# Designing a minibinder against monooxygenase YcnE

The target is monooxygenase YcnE from Saezia sanguinis.

Target sequence: MTNQIIIVAALSVKPECKQEVLQFLKGLIEKSREETGNIQYNLHQSTTDANKLTFIEIWESQKAVDTHGQTPHFKAFEAFIKDKVDALSIELMQKII

Starting binder sequence: MEEVRRKIAEVTEEADRLAEENPNISDEELERFLREKIKEYGITAEDLKKAFAYFGIKFEFKNAGAETAARILFNFFANGVIAGVRERQRRRRQ

Backbone model:
Amino acid sequence: MTNQIIIVAALSVKPECKQEVLQFLKGLIEKSREETGNIQYNLHQSTTDANKLTFIEIWESQKAVDTHGQTPHFKAFEAFIKDKVDALSIELMQKII
Amino acid sequence: MEEVRRKIAEVTEEADRLAEENPNISDEELERFLREKIKEYGITAEDLKKAFAYFGIKFEFKNAGAETAARILFNFFANGVIAGVRERQRRRRQ
């Protein structure tokens, strides 16, 4: 088992907000990938629900995850997304194989 | 749930007043203020989760642990309150 943390974060985006959300998330992704402890930061769309968008992230450590949560670009995302989604699901995992 | 909503409304109003009295207050200072007020009012992470659900946002945490879940819920709450404060400040300047 490594110290790496995998995050799967799913957003159920309101349909009328999807395009503005995608545009905003491009900036979030770019800045998150620049963070020292970020290994991967990718956005995916569900094959059965076009309004369900899922981040799959890999971070070097829990400390890197904590640092990410305090960045200006992540705080801006939290403020922006509040009224644009119906649900958020967050799961943290560690790679074992 | 009515008591939790009242507490949240009061905390939000206090943040507004603080920003009105201190126009140059930073987001970081507002966040610290909100963290203290959440503690003072006895608002728990579960209270925040229920309040979000009442206002139409469901949070689900899988294998995240209680501390991580609490941190995420507080951050969403605080940043939402701060965004509202900043929007009201902008409108007053126009």
């Amino acid at each position: 088992m490594t110290n790496q943390i995998i995050i799967v974060a799913a957003l159920s985006v309101k349909p009328e907000c999807k395009q503005e959300v995608l545009q905003f998330l491009k900036g979030l992704i770019e800045k998150s990938r620049e963070e020292t402890g970020n290994i991967q930061y990718n956005l995916h769309q569900s094959t059965t629900d076009a309004n369900k968008l899922t981040f799959i992230e890999i971070w070097e450590s829990q400390k890197a995850v904590d640092t990410h949560g305090q960045t200006p670009h992540f705080k801006a995302f939290e403020a922006f997304i509040k009224d644009k989604v119906d649900a958020l699901s967050i799961e943290l995992m560690q790679k074992i194989i | 749930m009515e008591e939790v909503r009242r507490k949240i409304a009061e905390v939000t109003e206090e943040a507004d007043r603080l920003a009105e009295e201190n126009p140059n207050i930073s987001d970081e200072e507002l966040e610290r203020f909100l963290r203290e007020k959440i503690k003072e009012y006895g608002i728990t992470a579960e209270d925040l989760k229920k309040a979000f659900a009442y206002f139409g946002i469901k949070f689900e945490f899988k294998n995240a642990g209680a501390e991580t879940a609490a941190r995420i819920l507080f951050n969403f709450f605080a940043n939402g309150v701060i965004a509202g404060v900043r929007e009201r400040q902008r409108r007053r300047r126009q």

Every structure and binding outcome here is a computer prediction, with nothing measured in the lab.

## The binder's strand and fourth helix

The first candidate carries F59Y, on the binder's strand, where the phenylalanine rests against target L88. Relative to the starting design, F59Y is predicted to disfavor complex formation. The tyrosine version cannot be placed on the target with confidence. Its only addition is a hydroxyl, so a polar group may be unwelcome beside this leucine.

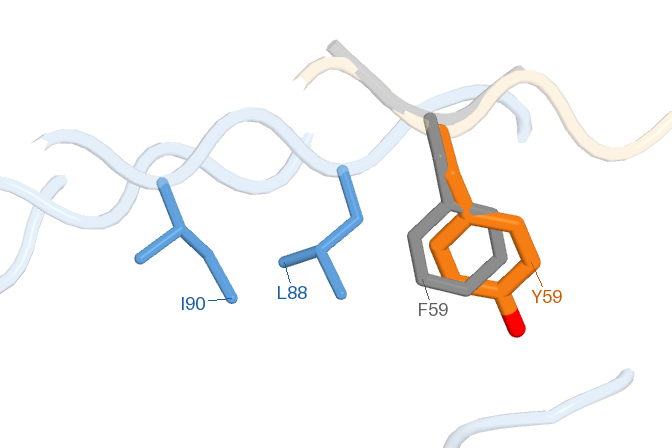
F59Y beside target L88 and I90, with the old side chain in gray, the new one in orange and target residues in blue. Each close-up shows one of several predicted models, with close polar atoms joined by dashes; a bond that most other predictions lack is treated as absent in the text.

Next comes F76L, on the binder's fourth helix, where the ring lies against target E78, I81 and L88. The change appears to impair predicted binding, so the starting design remains the running best. No reliable pose emerges, but leucine may be too small to span the target's helix and strand as phenylalanine does.

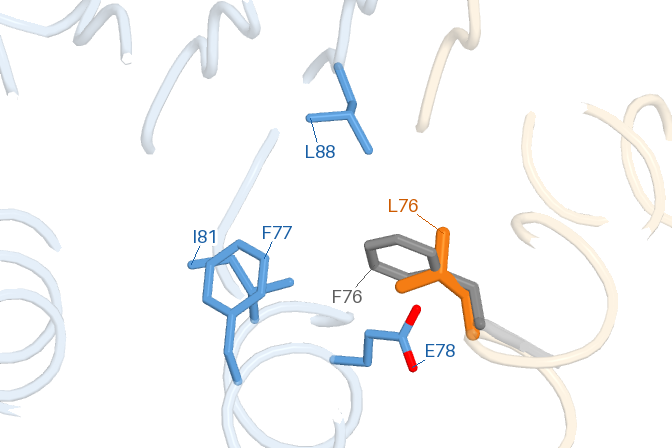
F76L among target F77, E78, I81 and L88.

Farther along the same helix, A83K replaces an alanine that only grazes target A79. This binder is predicted to be a comparable hit to the running best, and the change is not kept. The lysine leans on target A79 and hydrogen bonds to its backbone. At the rim of an interface, such a bond may gain little over bonding to water.

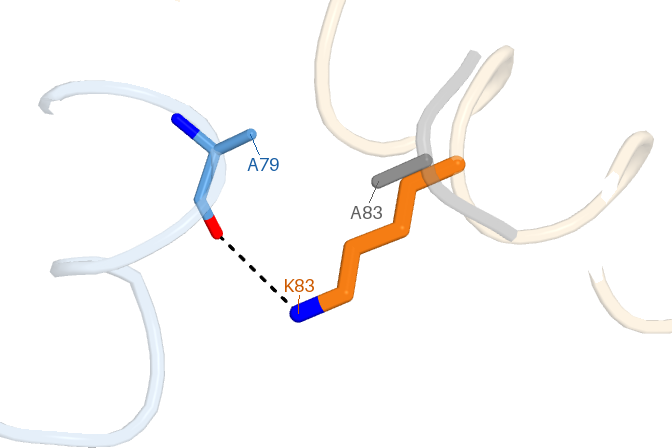
A83K next to target A79.

F76K puts a flexible, positively charged side chain in place of the ring that touches target E78, I81 and L88. Compared with the running best, it is predicted to disfavor complex formation. The resulting pose is uncertain. Any attraction to target E78 probably fails to repay the loss of a broad nonpolar surface.

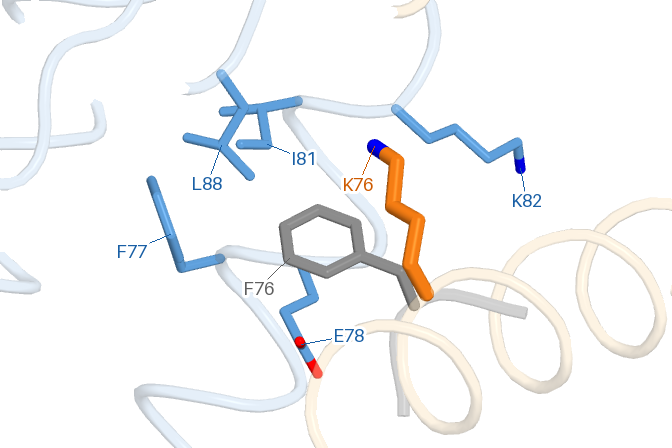
F76K with target F77, E78, I81, K82 and L88.

Back on the strand, F59R exchanges the ring on target L88 for arginine. Computed binding is severely impaired, and there is no dependable pose to inspect. A charged group is costly to strip of water, and a leucine neighbor presumably offers it nothing in return.

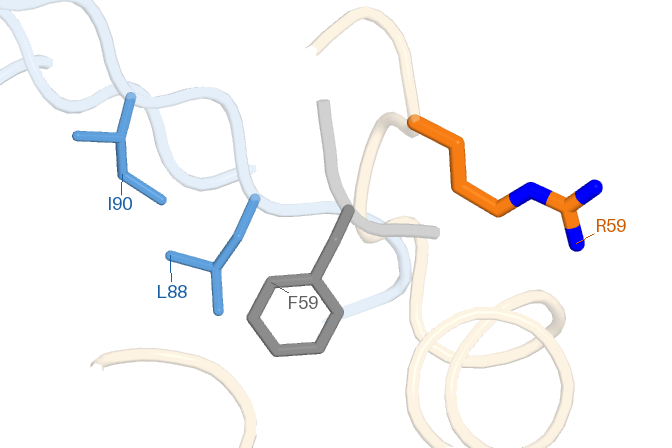
F59R laid onto the earlier design's pose, with target L88 and I90.

## The second helix and the loop before the strand

E31I puts a branched hydrophobic residue on the binder's second helix, where glutamate forms a salt bridge with target K75. The prediction is a weaker hit than the running best, which is still the starting design. Its placement on the target is unclear, but isoleucine cannot pair with a charge, so losing the bridge is a plausible cause.

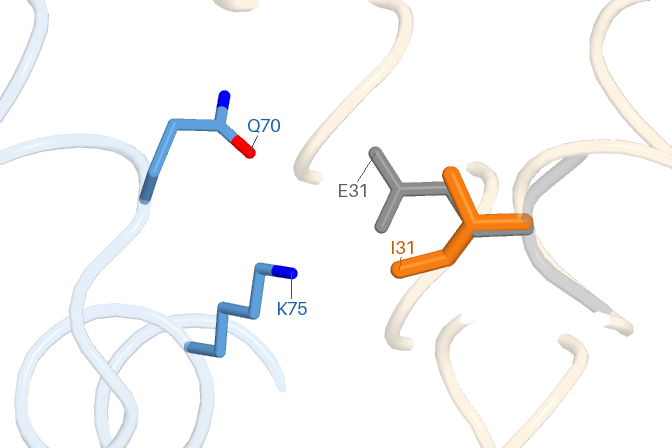
E31I laid onto the earlier design's pose, with target Q70 and K75.

In the loop leading into the strand, I57L replaces an isoleucine that contacts target K82. Relative to the running best, I57L is predicted to favor complex formation, and it is carried forward. Leucine keeps target K82 and also reaches V85 and A87. The two side chains are the same size, so the gain likely comes from shape: leucine branches farther from the backbone.

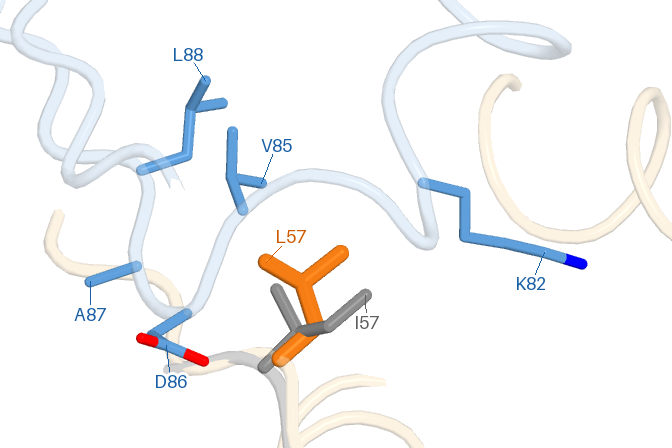
I57L with target K82, V85, D86, A87 and L88.

## Around target L88 and E78

With L57 in place, the next candidate repeats F59R, replacing the binder's ring against target L88. The change appears to impair modelled binding greatly. Again no trustworthy pose results, which suggests that better packing in the nearby loop cannot offset a charge at this position.

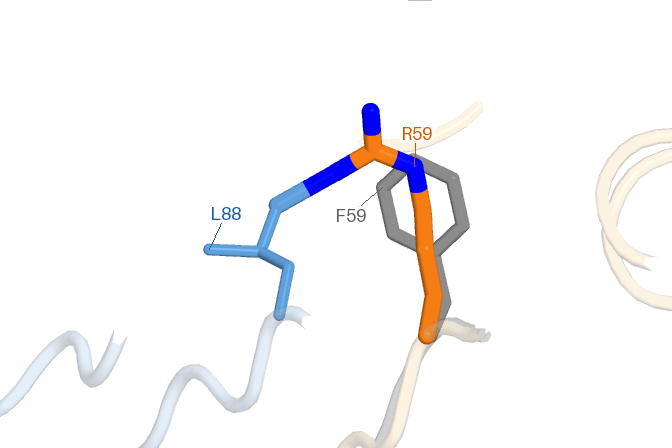
F59R beside target L88.

F76H substitutes a smaller, more polar ring for the one contacting target E78, I81 and L88. This binder is expected to be a weaker hit than the running best. Histidine still meets E78 and I81 on the target's helix, but loses L88 on its strand. Reaching both surfaces seems to be part of what phenylalanine contributes.

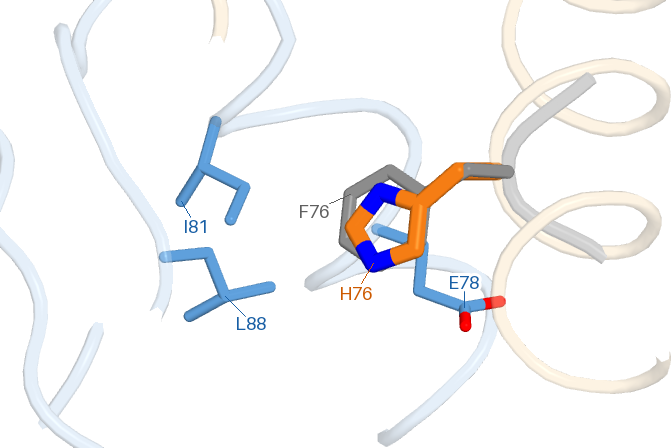
F76H among target E78, I81 and L88.

One helical turn away, N79Q lengthens a binder side chain that hydrogen bonds to target E78. Against the running best, N79Q is predicted to favor complex formation, so it joins I57L. Glutamine gives up the hydrogen bond and lies along target K75, E78 and A79. Its extra methylene may let it settle more snugly on that helix, where even the charged residues have carbon stems to pack against.

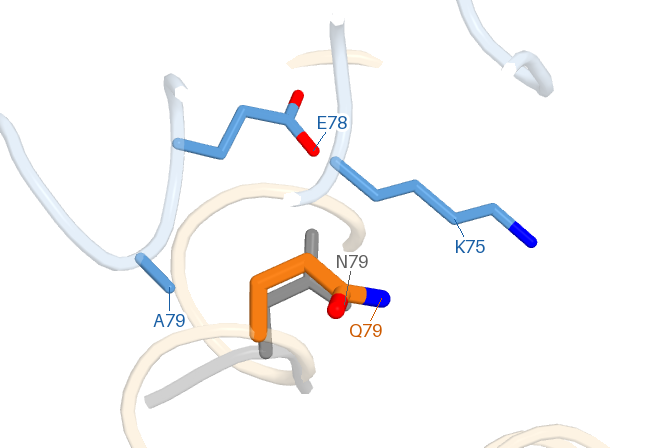
N79Q facing target K75, E78 and A79.

F76I brings isoleucine to the binder site that touches target E78, I81 and L88. Predicted binding falls sharply. The new side chain contacts target E78 and K82, letting go of both I81 and L88. Being hydrophobic is apparently not enough without the reach to meet those two nonpolar partners.

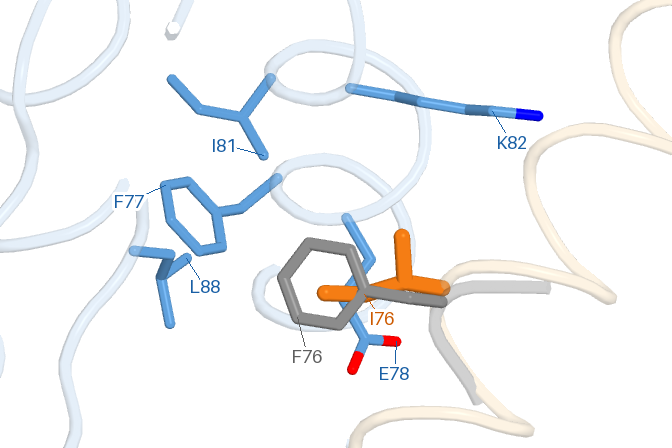
F76I with target F77, E78, I81, K82 and L88.

## Around target K75 and L88

E31S puts a short, neutral polar residue where the binder's glutamate pairs with target K75. The result is a far weaker predicted hit than the running best. Serine makes no lasting contact with the target, probably because it has neither the length nor the charge to hold the lysine.

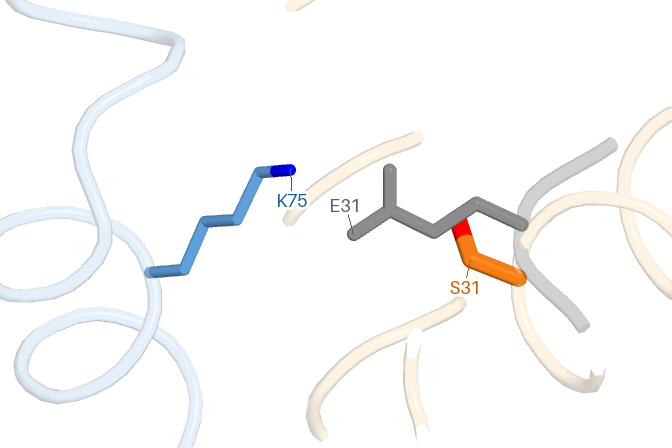
E31S near target K75.

F59L trades the aromatic ring on target L88 for a smaller aliphatic side chain. Relative to the running best, it is predicted to strongly disfavor complex formation. Leucine still touches target L88, and binder R71 even gains packing against target D66, so the contacts do not explain the drop. The ring's volume or flat shape may matter.

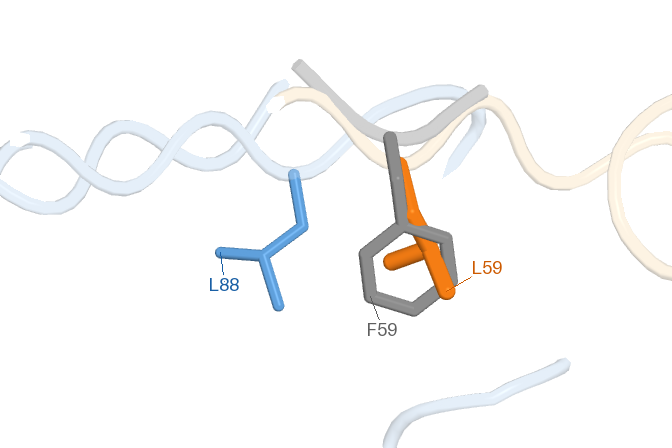
F59L beside target L88.

E31T replaces the salt-bridge partner of target K75 with threonine. The change appears to impair computed binding. Like serine, threonine finds no stable contact on the target. Hydrophobic and polar replacements have now both lost ground here, which points to the glutamate's charge and reach as the useful features.

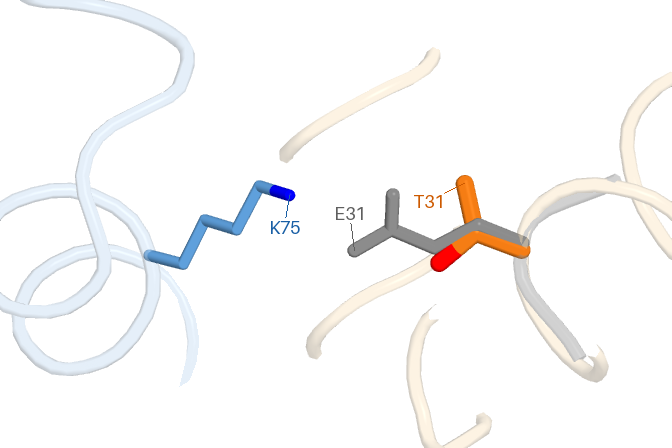
E31T near target K75.

Q79F places an aromatic ring where the binder's glutamine lies along target K75, E78 and A79. This candidate is modelled as a weaker hit than the running best, so Q79 stays. Phenylalanine retains only target K75. A rigid ring may follow this largely polar helix surface less well than a flexible amide side chain.

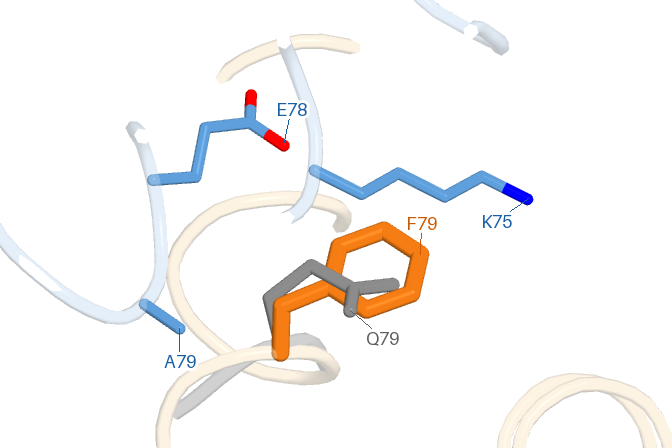
Q79F facing target K75, E78 and A79.

F76L returns, now alongside L57 and Q79, again replacing the ring that spans target E78, I81 and L88. It is predicted to heavily disfavor complex formation compared with the running best. The pose is once more unresolved, and the gains elsewhere do not seem to make this phenylalanine dispensable.

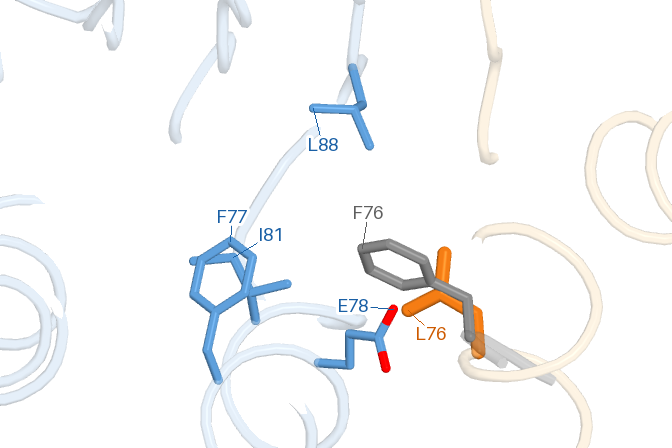
F76L with target F77, E78, I81 and L88.

## The loop after the strand, and the fourth helix

A64V enlarges a binder loop residue that just brushes target L92. The change appears to improve predicted binding and becomes part of the running best. Valine sits against target I90, while the salt bridge between binder R71 and target D66 disappears. The added nonpolar packing plausibly outweighs that lost charge pair.

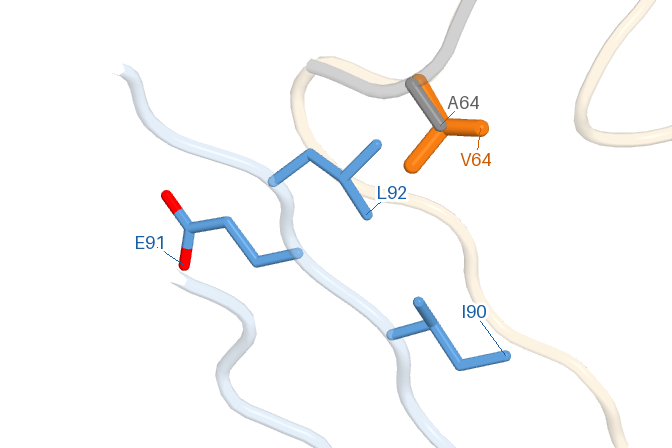
A64V with target I90, E91 and L92.

On this updated binder, F76I again replaces the ring touching target E78, I81 and L88. The prediction is a much weaker hit than the running best. As before, isoleucine reaches only target E78 and K82, supporting the idea that this position needs to cover target I81 and L88.

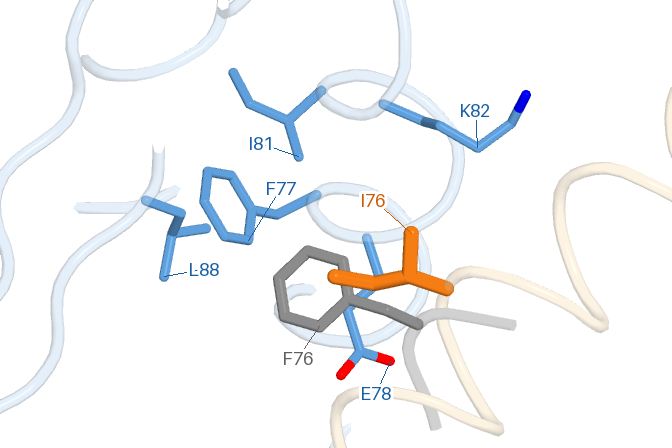
F76I among target F77, E78, I81, K82 and L88.

Q79N restores the original asparagine where the binder's glutamine contacts target K75, E78 and A79. Relative to the running best, it is predicted to disfavor complex formation and is not kept. Asparagine touches target K75 and hydrogen bonds to target E78, and binder R71 regains its salt bridge with target D66. Glutamine's broader fit seems to be worth more than those recovered polar interactions.

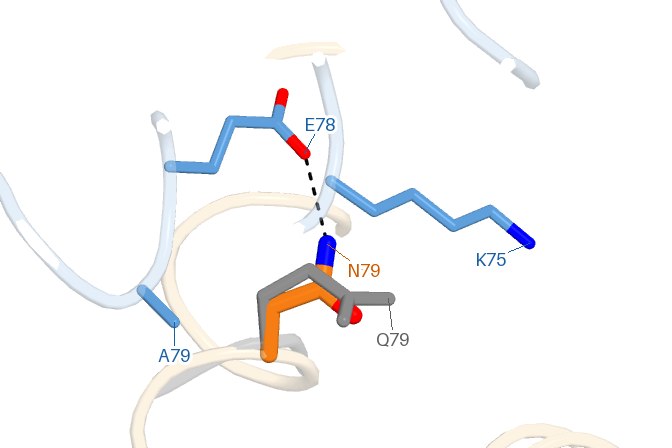
Q79N facing target K75, E78 and A79.

## The whole interface

The best design overall carries I57L, N79Q and A64V. It is predicted to bind far better than the starting design, and its interface is modelled with confidence.

Final binder sequence: MEEVRRKIAEVTEEADRLAEENPNISDEELERFLREKIKEYGITAEDLKKAFAYFGLKFEFKNVGAETAARILFNFFAQGVIAGVRERQRRRRQ

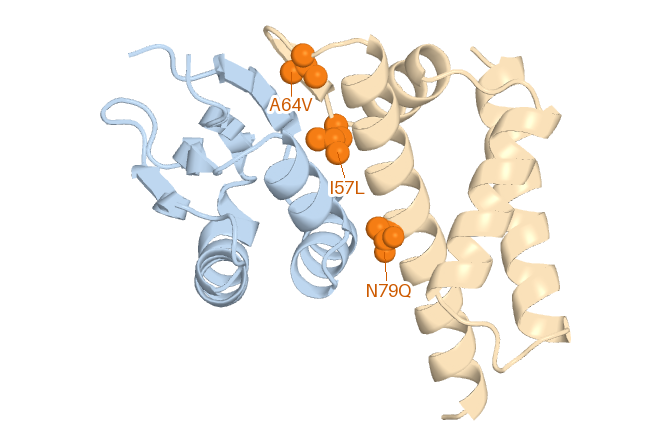
The final complex, with the target in pale blue, the binder in pale orange and the side chains changed by I57L, A64V and N79Q as orange spheres.

The predictions favor a binder that pairs a strand with the target's strand from D86 to L92. Binder K58, E60 and K62 supply the backbone hydrogen bonds, F61 rests on target I90, and binder N63 hydrogen bonds to target E91. These positions are never varied, so their side-chain preferences remain open. At either end of the strand, modest hydrophobic residues are favored: leucine at binder position 57 against target K82, V85 and A87, and valine at binder position 64 against target I90, which binder I72 also touches.

Phenylalanine is preferred at binder positions 59 and 76, where both rings meet target L88 and F76 also covers target E78 and I81. Along the target's helix, the predictions favor glutamate at binder position 31 to pair with K75, and a flexible glutamine at binder position 79 to lie across target K75, E78 and A79.

They argue against smaller, more polar or charged replacements for either phenylalanine, against neutral residues at binder position 31, and against a shorter amide or a bulky ring at 79. Polar contacts are best judged one at a time: the bridge to target K75 looks worth protecting, the bridge to target D66 looks expendable, and an extra hydrogen bond from binder position 83 brings no predicted gain.